Student: The target is a bacterial HTH arsR-type domain-containing protein: MKKTASAFKAIGEPNRLKIVELLSSGEKCVCEIEAALDLPQNLVSHHLRVLREADLITVCCEAQWKHYSLNKKSINSLAKNLQNLTHKKCSNISPRKSCTL

The starting nanobody, numbered sequentially along its chain, is: EVQLVESGGGLVQPGGSLRLSCAASGRISDIGFMGWYRQAPGKGRELVAGIVIKYDRTGYADSVKGRFTISRDNAKNTLYLQMNSLRPEDTAVYYCAFLKVYRTDDGILVDYYWGQGTLVTVSS

Structure prediction before any mutation:
């Protein structure tokens, strides 16, 4: 639950969500991300760090020009965790009453 | 809406030089990214050099740093890649690209415009 909440907090920021959208089309360098977000490089680096620490993106350090990709495994796990909340079975005793409060 | 045409590729000996040109037709916005990408046979496409348009900030892959220089001529709407000290591992199809950014209320959309590519072969 803590890991799931931290991941949602990381992507629940407009610029960080935009980064996730950008990376859905494939790997990008920090320069491509900077250009797309139209933000100073230090702010972009901050957002990338938050996303990486939440394990939502991975970095490939080919020298000083870093490239970033979605961590699809982690993002898919997060989506599954949300789906599990909506699919969690109520008690076999009375599903309508248990689910509708 | 934006078309990119590369030129300047060819066969060159190791240690030689080439200058690639990318002529853009249509409007290049003040925001976005222009770059040179390359794809060697059996490999993925990689970014070689790029310019963040708003800040005129250039960047290079480590494999070409110090040997390649990217530049723009805004009056001619043209992007250049000067390639010096060429090596056999620089052999690839080189593509010019423009990353166009569309901003909406709910997010951003990006679209890449690609040229058809120009072949660079470095061989003795």
């Amino acid at each position: 639950m803590k890991k799931t909440a931290s991941a949602f907090k990381a992507i629940g920021e407009p610029n960080r969500l935009k980064i996730v959208e950008l990376l859905s089309s494939g790997e990008k360098c920090v320069c491509e991300i900077e250009a797309a977000l139209d933000l100073p490089q230090n702010l972009v680096s901050h957002h990338l760090r938050v996303l990486r620490e939440a394990d939502l993106i991975t970095v490939c350090c080919e020298a000083q020009w870093k490239h970033y990709s979605l961590n699809k495994k982690s993002i898919n796990s997060l989506a599954k965790n949300l789906q599990n909340l909506t699919h969690k079975k109520c008690s076999n005793i009375s599903p309508r009453k248990s689910c509708t409060l | 809406e934006v078309q990119l045409v590369e030129s300047g590729g060819g066969l060159v000996q190791p240690g030689g030089s080439l200058r690639l040109s990318c002529a853009a037709s249509g409007r290049i916005s003040d925001i976005g990214f222009m770059g040179w990408y390359r794809q060697a046979p059996g490999k993925g496409r990689e970014l070689v050099a790029g310019i963040v348009i708003k800040y005129d900030r250039t960047g290079y892959a480590d494999s070409v740093k110090g040997r390649f220089t990217i530049s723009r001529d805004n009056a001619k709407n043209t992007l250049y890649l000067q390639m010096n000290s060429l090596r056999p591992e620089d052999t690839a199809v080189y593509y010019c690209a423009f990353l166009k950014v569309y901003r909406t209320d709910d997010g951003i959309l990006v679209d890449y415009y690609w040229g058809q590519g120009t072949l660079v072969t470095v061989s003795s």

Tutor: Every structure and outcome here is computed rather than measured.

Student: Is Y55F likely to strengthen binding?

Tutor: No, probably neutral. In CDR2, Y55 only grazes the target's E34, D38 and L39. Phenylalanine, lacking the hydroxyl, rests against the target's D38–P40 loop, but brings no predicted benefit. The starting sequence remains the working design.

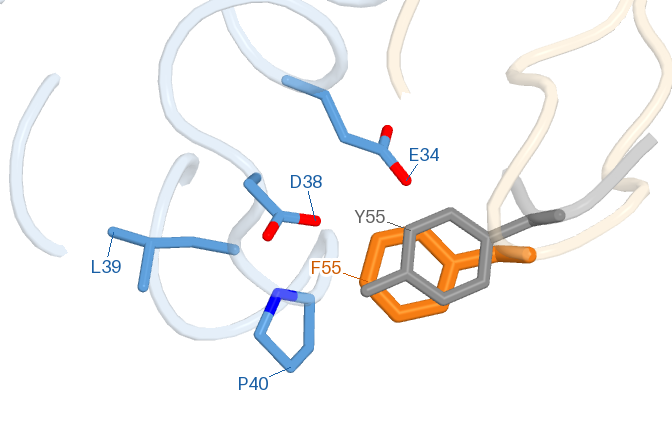
Y55F near target E34, D38, L39 and P40, with the old side chain gray, the new one orange and target residues blue. Throughout, dashed lines are the polar contacts of just the one model drawn; the text follows the consensus of the predictions, so the two can differ.

Student: Is G50K expected to enhance or reduce affinity?

Tutor: Expected to reduce it. CDR2's G50 lies just within reach of the target's W65, and with lysine the complex cannot be modelled reliably. There may be no room for a long, charged side chain.

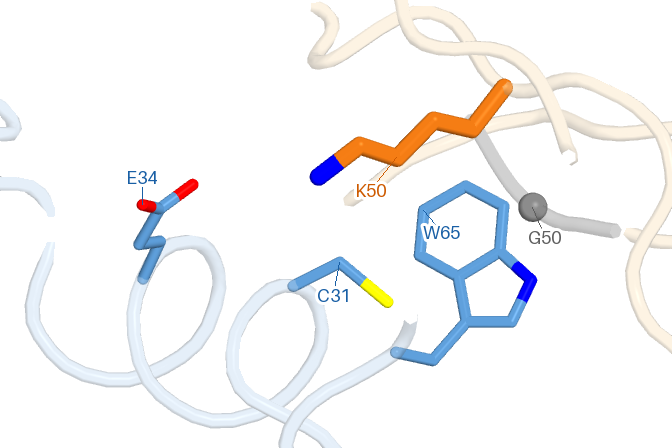
G50K with target C31, E34 and W65.

Student: Would R57V be a step backward?

Tutor: Yes, predicted binding worsens. R57 in CDR2 forms a salt bridge with E34 on a target helix. Valine is short and uncharged, so cannot replace that pairing, and the binder's placement becomes uncertain.

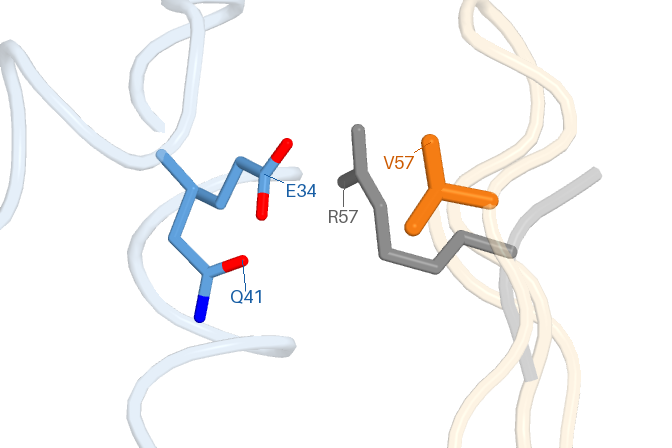
R57V with target E34 and Q41.

Student: After Y112S, how well does the nanobody bind?

Tutor: Probably less well. CDR3's Y112 leans on the target's K28 and hydrogen-bonds to its E32. Serine keeps a hydroxyl but presumably lacks the reach, and no dependable binding arrangement emerges.

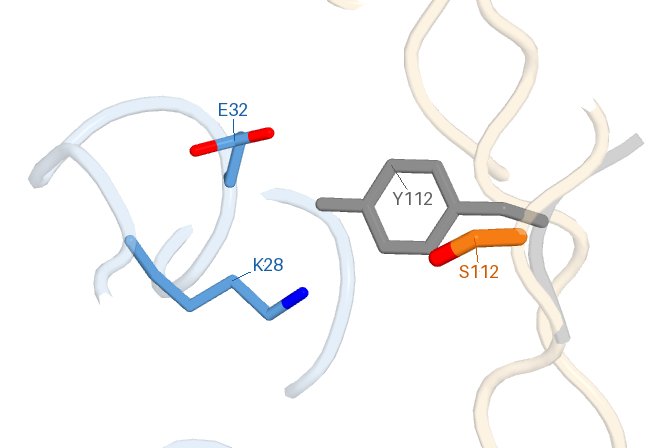
Y112S with target K28 and E32.

Student: Is Y55F with R103K a gain, a loss or neutral?

Tutor: Neutral, as predicted. CDR3's R103 hydrogen-bonds to the target backbone at A36 and L37; lysine instead forms a salt bridge with target D38, perhaps an even trade. F55, like the tyrosine, only skims the target.

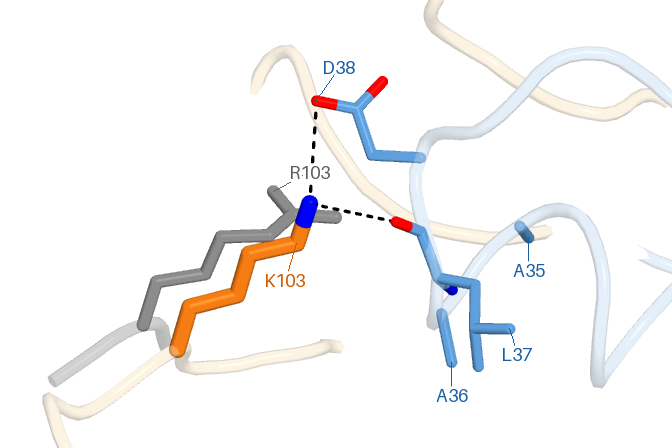
R103K with target A35, A36, L37 and D38.

Student: Is L99M likely to strengthen binding?

Tutor: Yes, likely. CDR3's L99 packs against the target's E32, while methionine reaches A36 as well. Its longer, flexible chain may fit this helix better, although R103 loses its bond to target L37. L99M joins the working design.

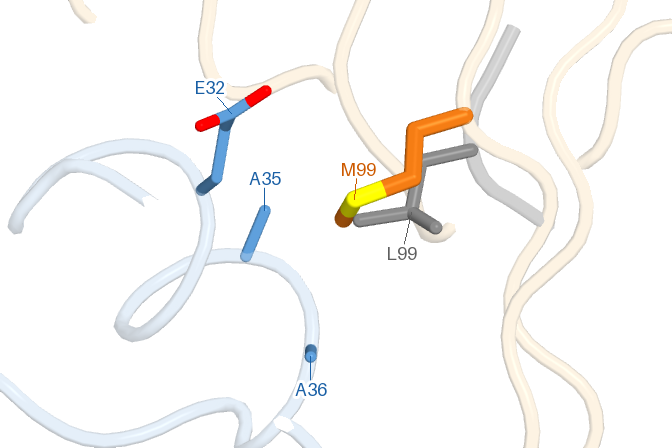
L99M with target E32, A35 and A36.

Student: Should K54R with Y55R raise or lower affinity?

Tutor: They are expected to raise it. In CDR2, R54 retains the lysine's packing and salt bridge with target D38. Y55 hydrogen-bonds to D38 in the working design; R55 forms a salt bridge with it, bonds to the D38 and L39 backbone, and lies against L39 and P40. The binder's R57 also gains a hydrogen bond to target Q41, while Y112 leaves K28. Arginine's charge and multiple donors plausibly suit this acidic loop, but neither edit can take the credit alone. Both are kept.

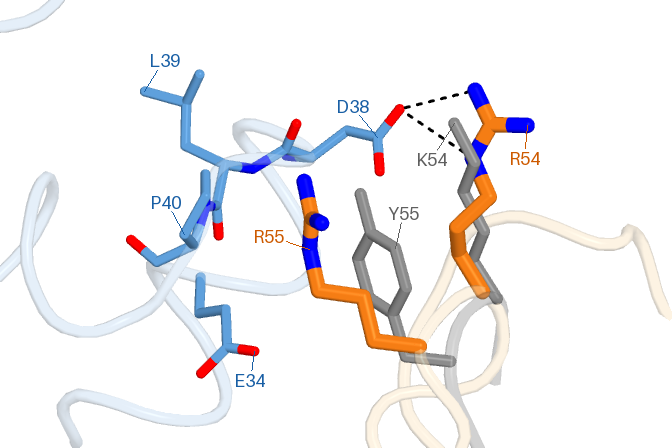
K54R and Y55R with target E34, D38, L39 and P40.

Student: Would F33S set the binder back?

Tutor: Yes, predicted binding worsens sharply. CDR1's F33 covers the target's C31 and E32, whereas serine merely brushes A35, and R57 loses its bond to Q41. Removing the ring probably leaves a hollow against the helix.

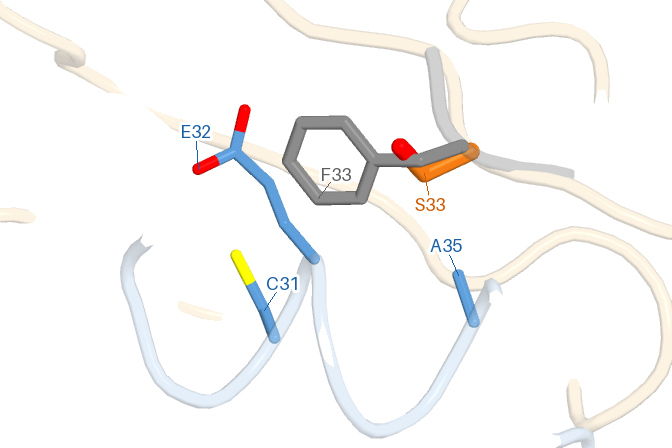
F33S with target C31, E32 and A35.

Student: How well does the R103N mutant bind?

Tutor: Probably better than before. Arginine bonds to the target backbone at A36 and L37; asparagine keeps the A36 bond and adds one to target K18. The binder's T104 backbone also bonds to K18, I108 gains packing on E21, and F33 on A35. A short, neutral amide may let CDR3 settle closer to the positive K18. R103N is carried forward.

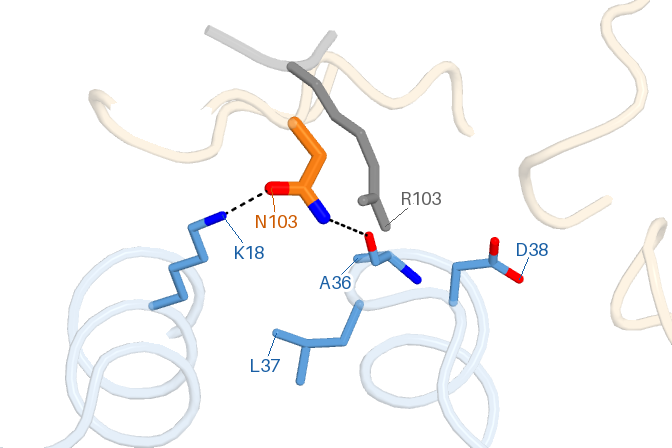
R103N with target K18, A36, L37 and D38.

Student: How would you label D105E: gain, loss or neutral?

Tutor: Predicted neutral. Neither acid holds a lasting contact with the target from this CDR3 position, so the extra length seems immaterial.

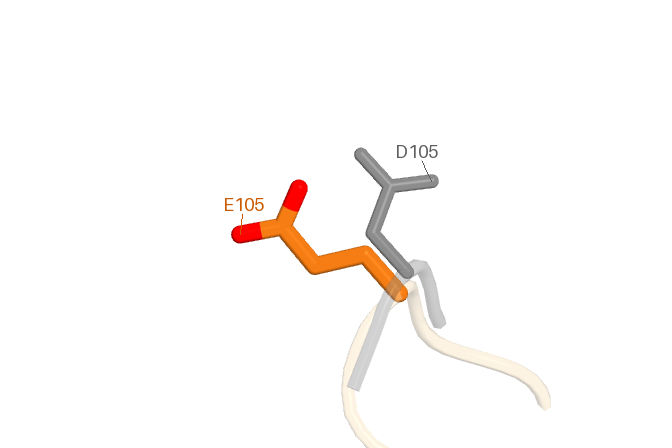
D105E, with no target residue near enough to draw.

Student: Is G107S likely to tighten binding?

Tutor: No, probably neutral. Glycine and serine here in CDR3 both only graze the target's K18 and E21, and the hydroxyl finds no steady partner there.

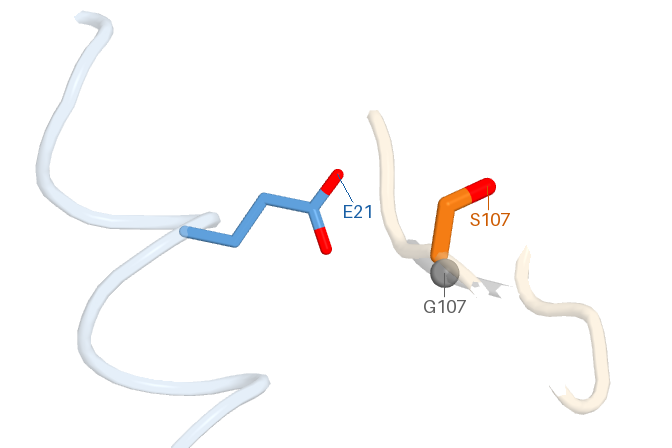
G107S with target E21.

Student: Is R54D expected to enhance or reduce affinity?

Tutor: Expected to reduce it. Arginine's packing and salt bridge with target D38 give way to two negative charges close together, which probably repel.

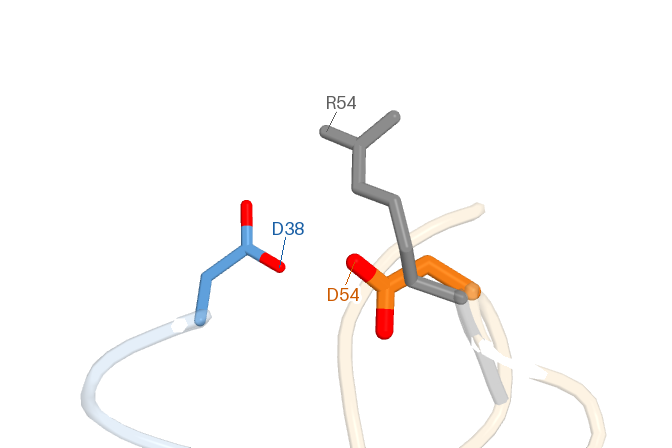
R54D with target D38.

Student: Would L109S be a step backward?

Tutor: No, the prediction is more like standing still. Neither residue engages the target steadily from this spot in CDR3. The neighbouring V110 slips off target L22, apparently at little cost.

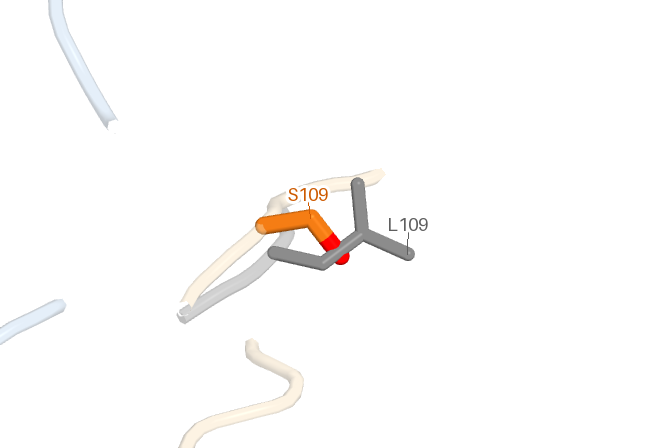
L109S, with no target residue near enough to draw.

Student: After M99V, how well does it bind?

Tutor: Probably less well. Methionine's contacts with target E32 and A36 disappear, and the framework's L47 and A61 lose contacts with target W65. Valine, leucine and methionine together suggest that reach matters here, beyond simply being hydrophobic.

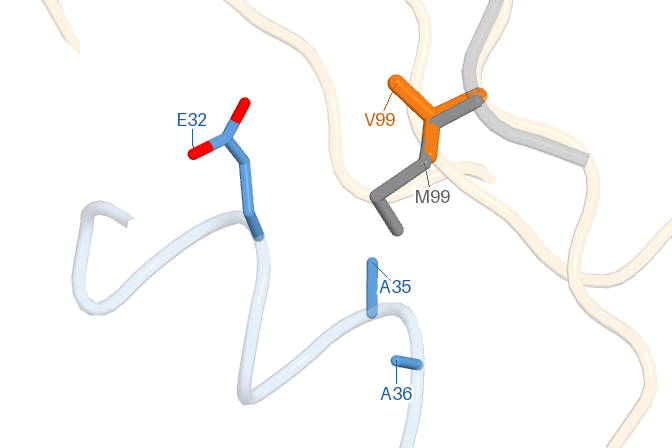
M99V with target E32, A35 and A36.

Student: Gain, loss or neutral for N103E?

Tutor: A predicted loss. Glutamate might seem a partner for target K18, yet it makes no stable contact. Asparagine's bonds to K18 and A36 vanish, as do the T104 bond to K18 and I108's packing on E21. Unlike arginine, lysine or asparagine, its side chain cannot donate a hydrogen bond, and target D38 may repel it.

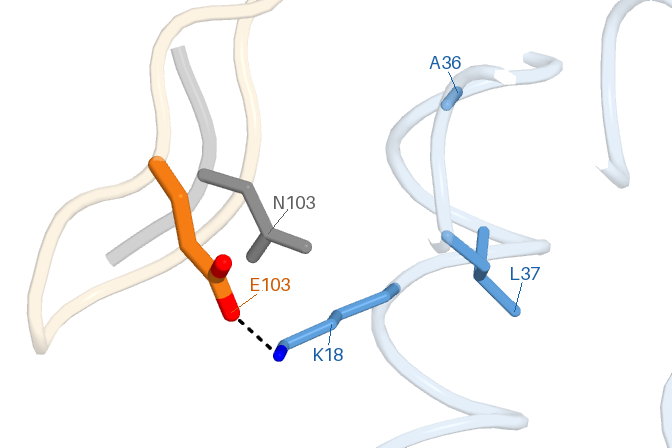
N103E with target K18, A36 and L37.

Student: Is R55D likely to strengthen binding?

Tutor: No, probably neutral. Aspartate gives up all of arginine's contacts with the target's D38–P40 loop. Elsewhere some contacts go and others appear, including a hydrogen bond from binder K65 to target Q64, but they don't clearly explain the tie. R55 stays, though it looks less important than R54.

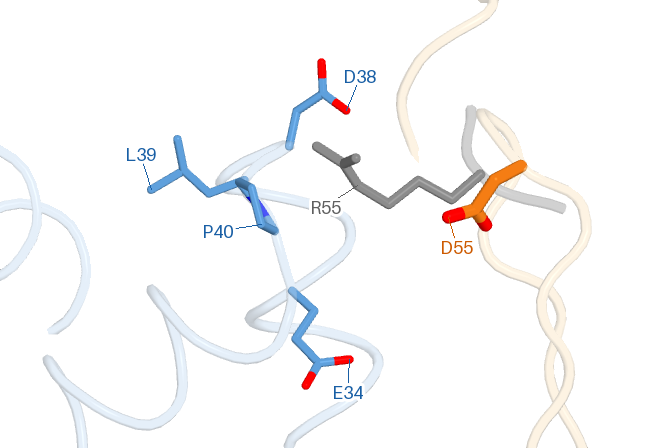
R55D with target E34, D38, L39 and P40.

Student: Should D105F raise or lower affinity?

Tutor: It is expected to lower it. Phenylalanine has no steady target contact, just like aspartate, but N103 loses its bonds to target K18 and A36, and T104 its bond to K18. Since glutamate is tolerated, the bulky, nonpolar ring may disturb the shape of CDR3.

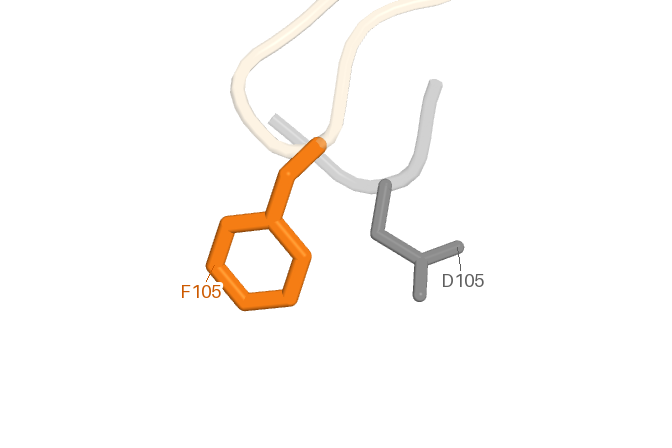
D105F, with no target residue near enough to draw.

Student: Would V52I with G107S set the binder back?

Tutor: No, predicted binding holds about level. In CDR2, isoleucine sits against the target's E34 and A35 just as valine does, and S107 again only brushes K18 and E21. Neither edit is kept.

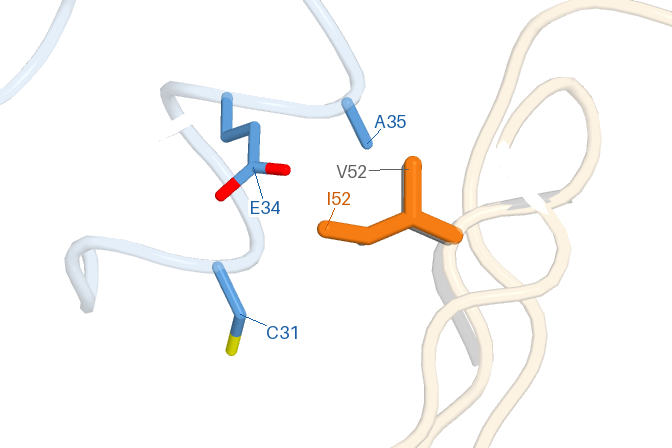
V52I with target C31, E34 and A35.

Student: Which design comes out best overall?

Tutor: The one carrying K54R, Y55R, L99M and R103N. It is predicted to bind far better than the start, with moderate confidence in the modelled interface: EVQLVESGGGLVQPGGSLRLSCAASGRISDIGFMGWYRQAPGKGRELVAGIVIRRDRTGYADSVKGRFTISRDNAKNTLYLQMNSLRPEDTAVYYCAFMKVYNTDDGILVDYYWGQGTLVTVSS

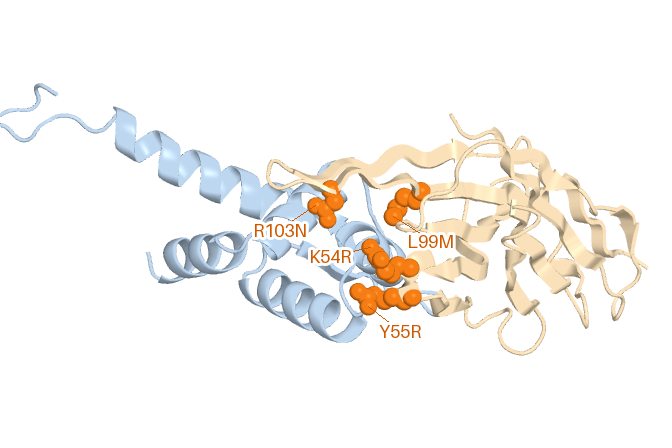
The final complex, with the target pale blue, the binder pale orange and side chains that differ from the start as orange spheres.

Student: What does this target want from a binder?

Tutor: The predictions favor close packing on the target's C31–A36 helix, with a large ring at binder position 33 and a long, flexible hydrophobic chain at 99. They favor positive side chains at 54 and 57, facing the target's D38 and E34, and tyrosine at 112 to reach E32. At 103, asparagine does best, linking the target's K18 to its A36 backbone.

Binder positions 55, 107 and 109 tolerate the replacements tried, as does 52 with isoleucine. The predictions argue against shrinking 33, 57, 99 or 112, placing an acid at 54 or 103, and putting lysine at 50. They also disfavor phenylalanine at 105, even though that position makes no steady contact with the target.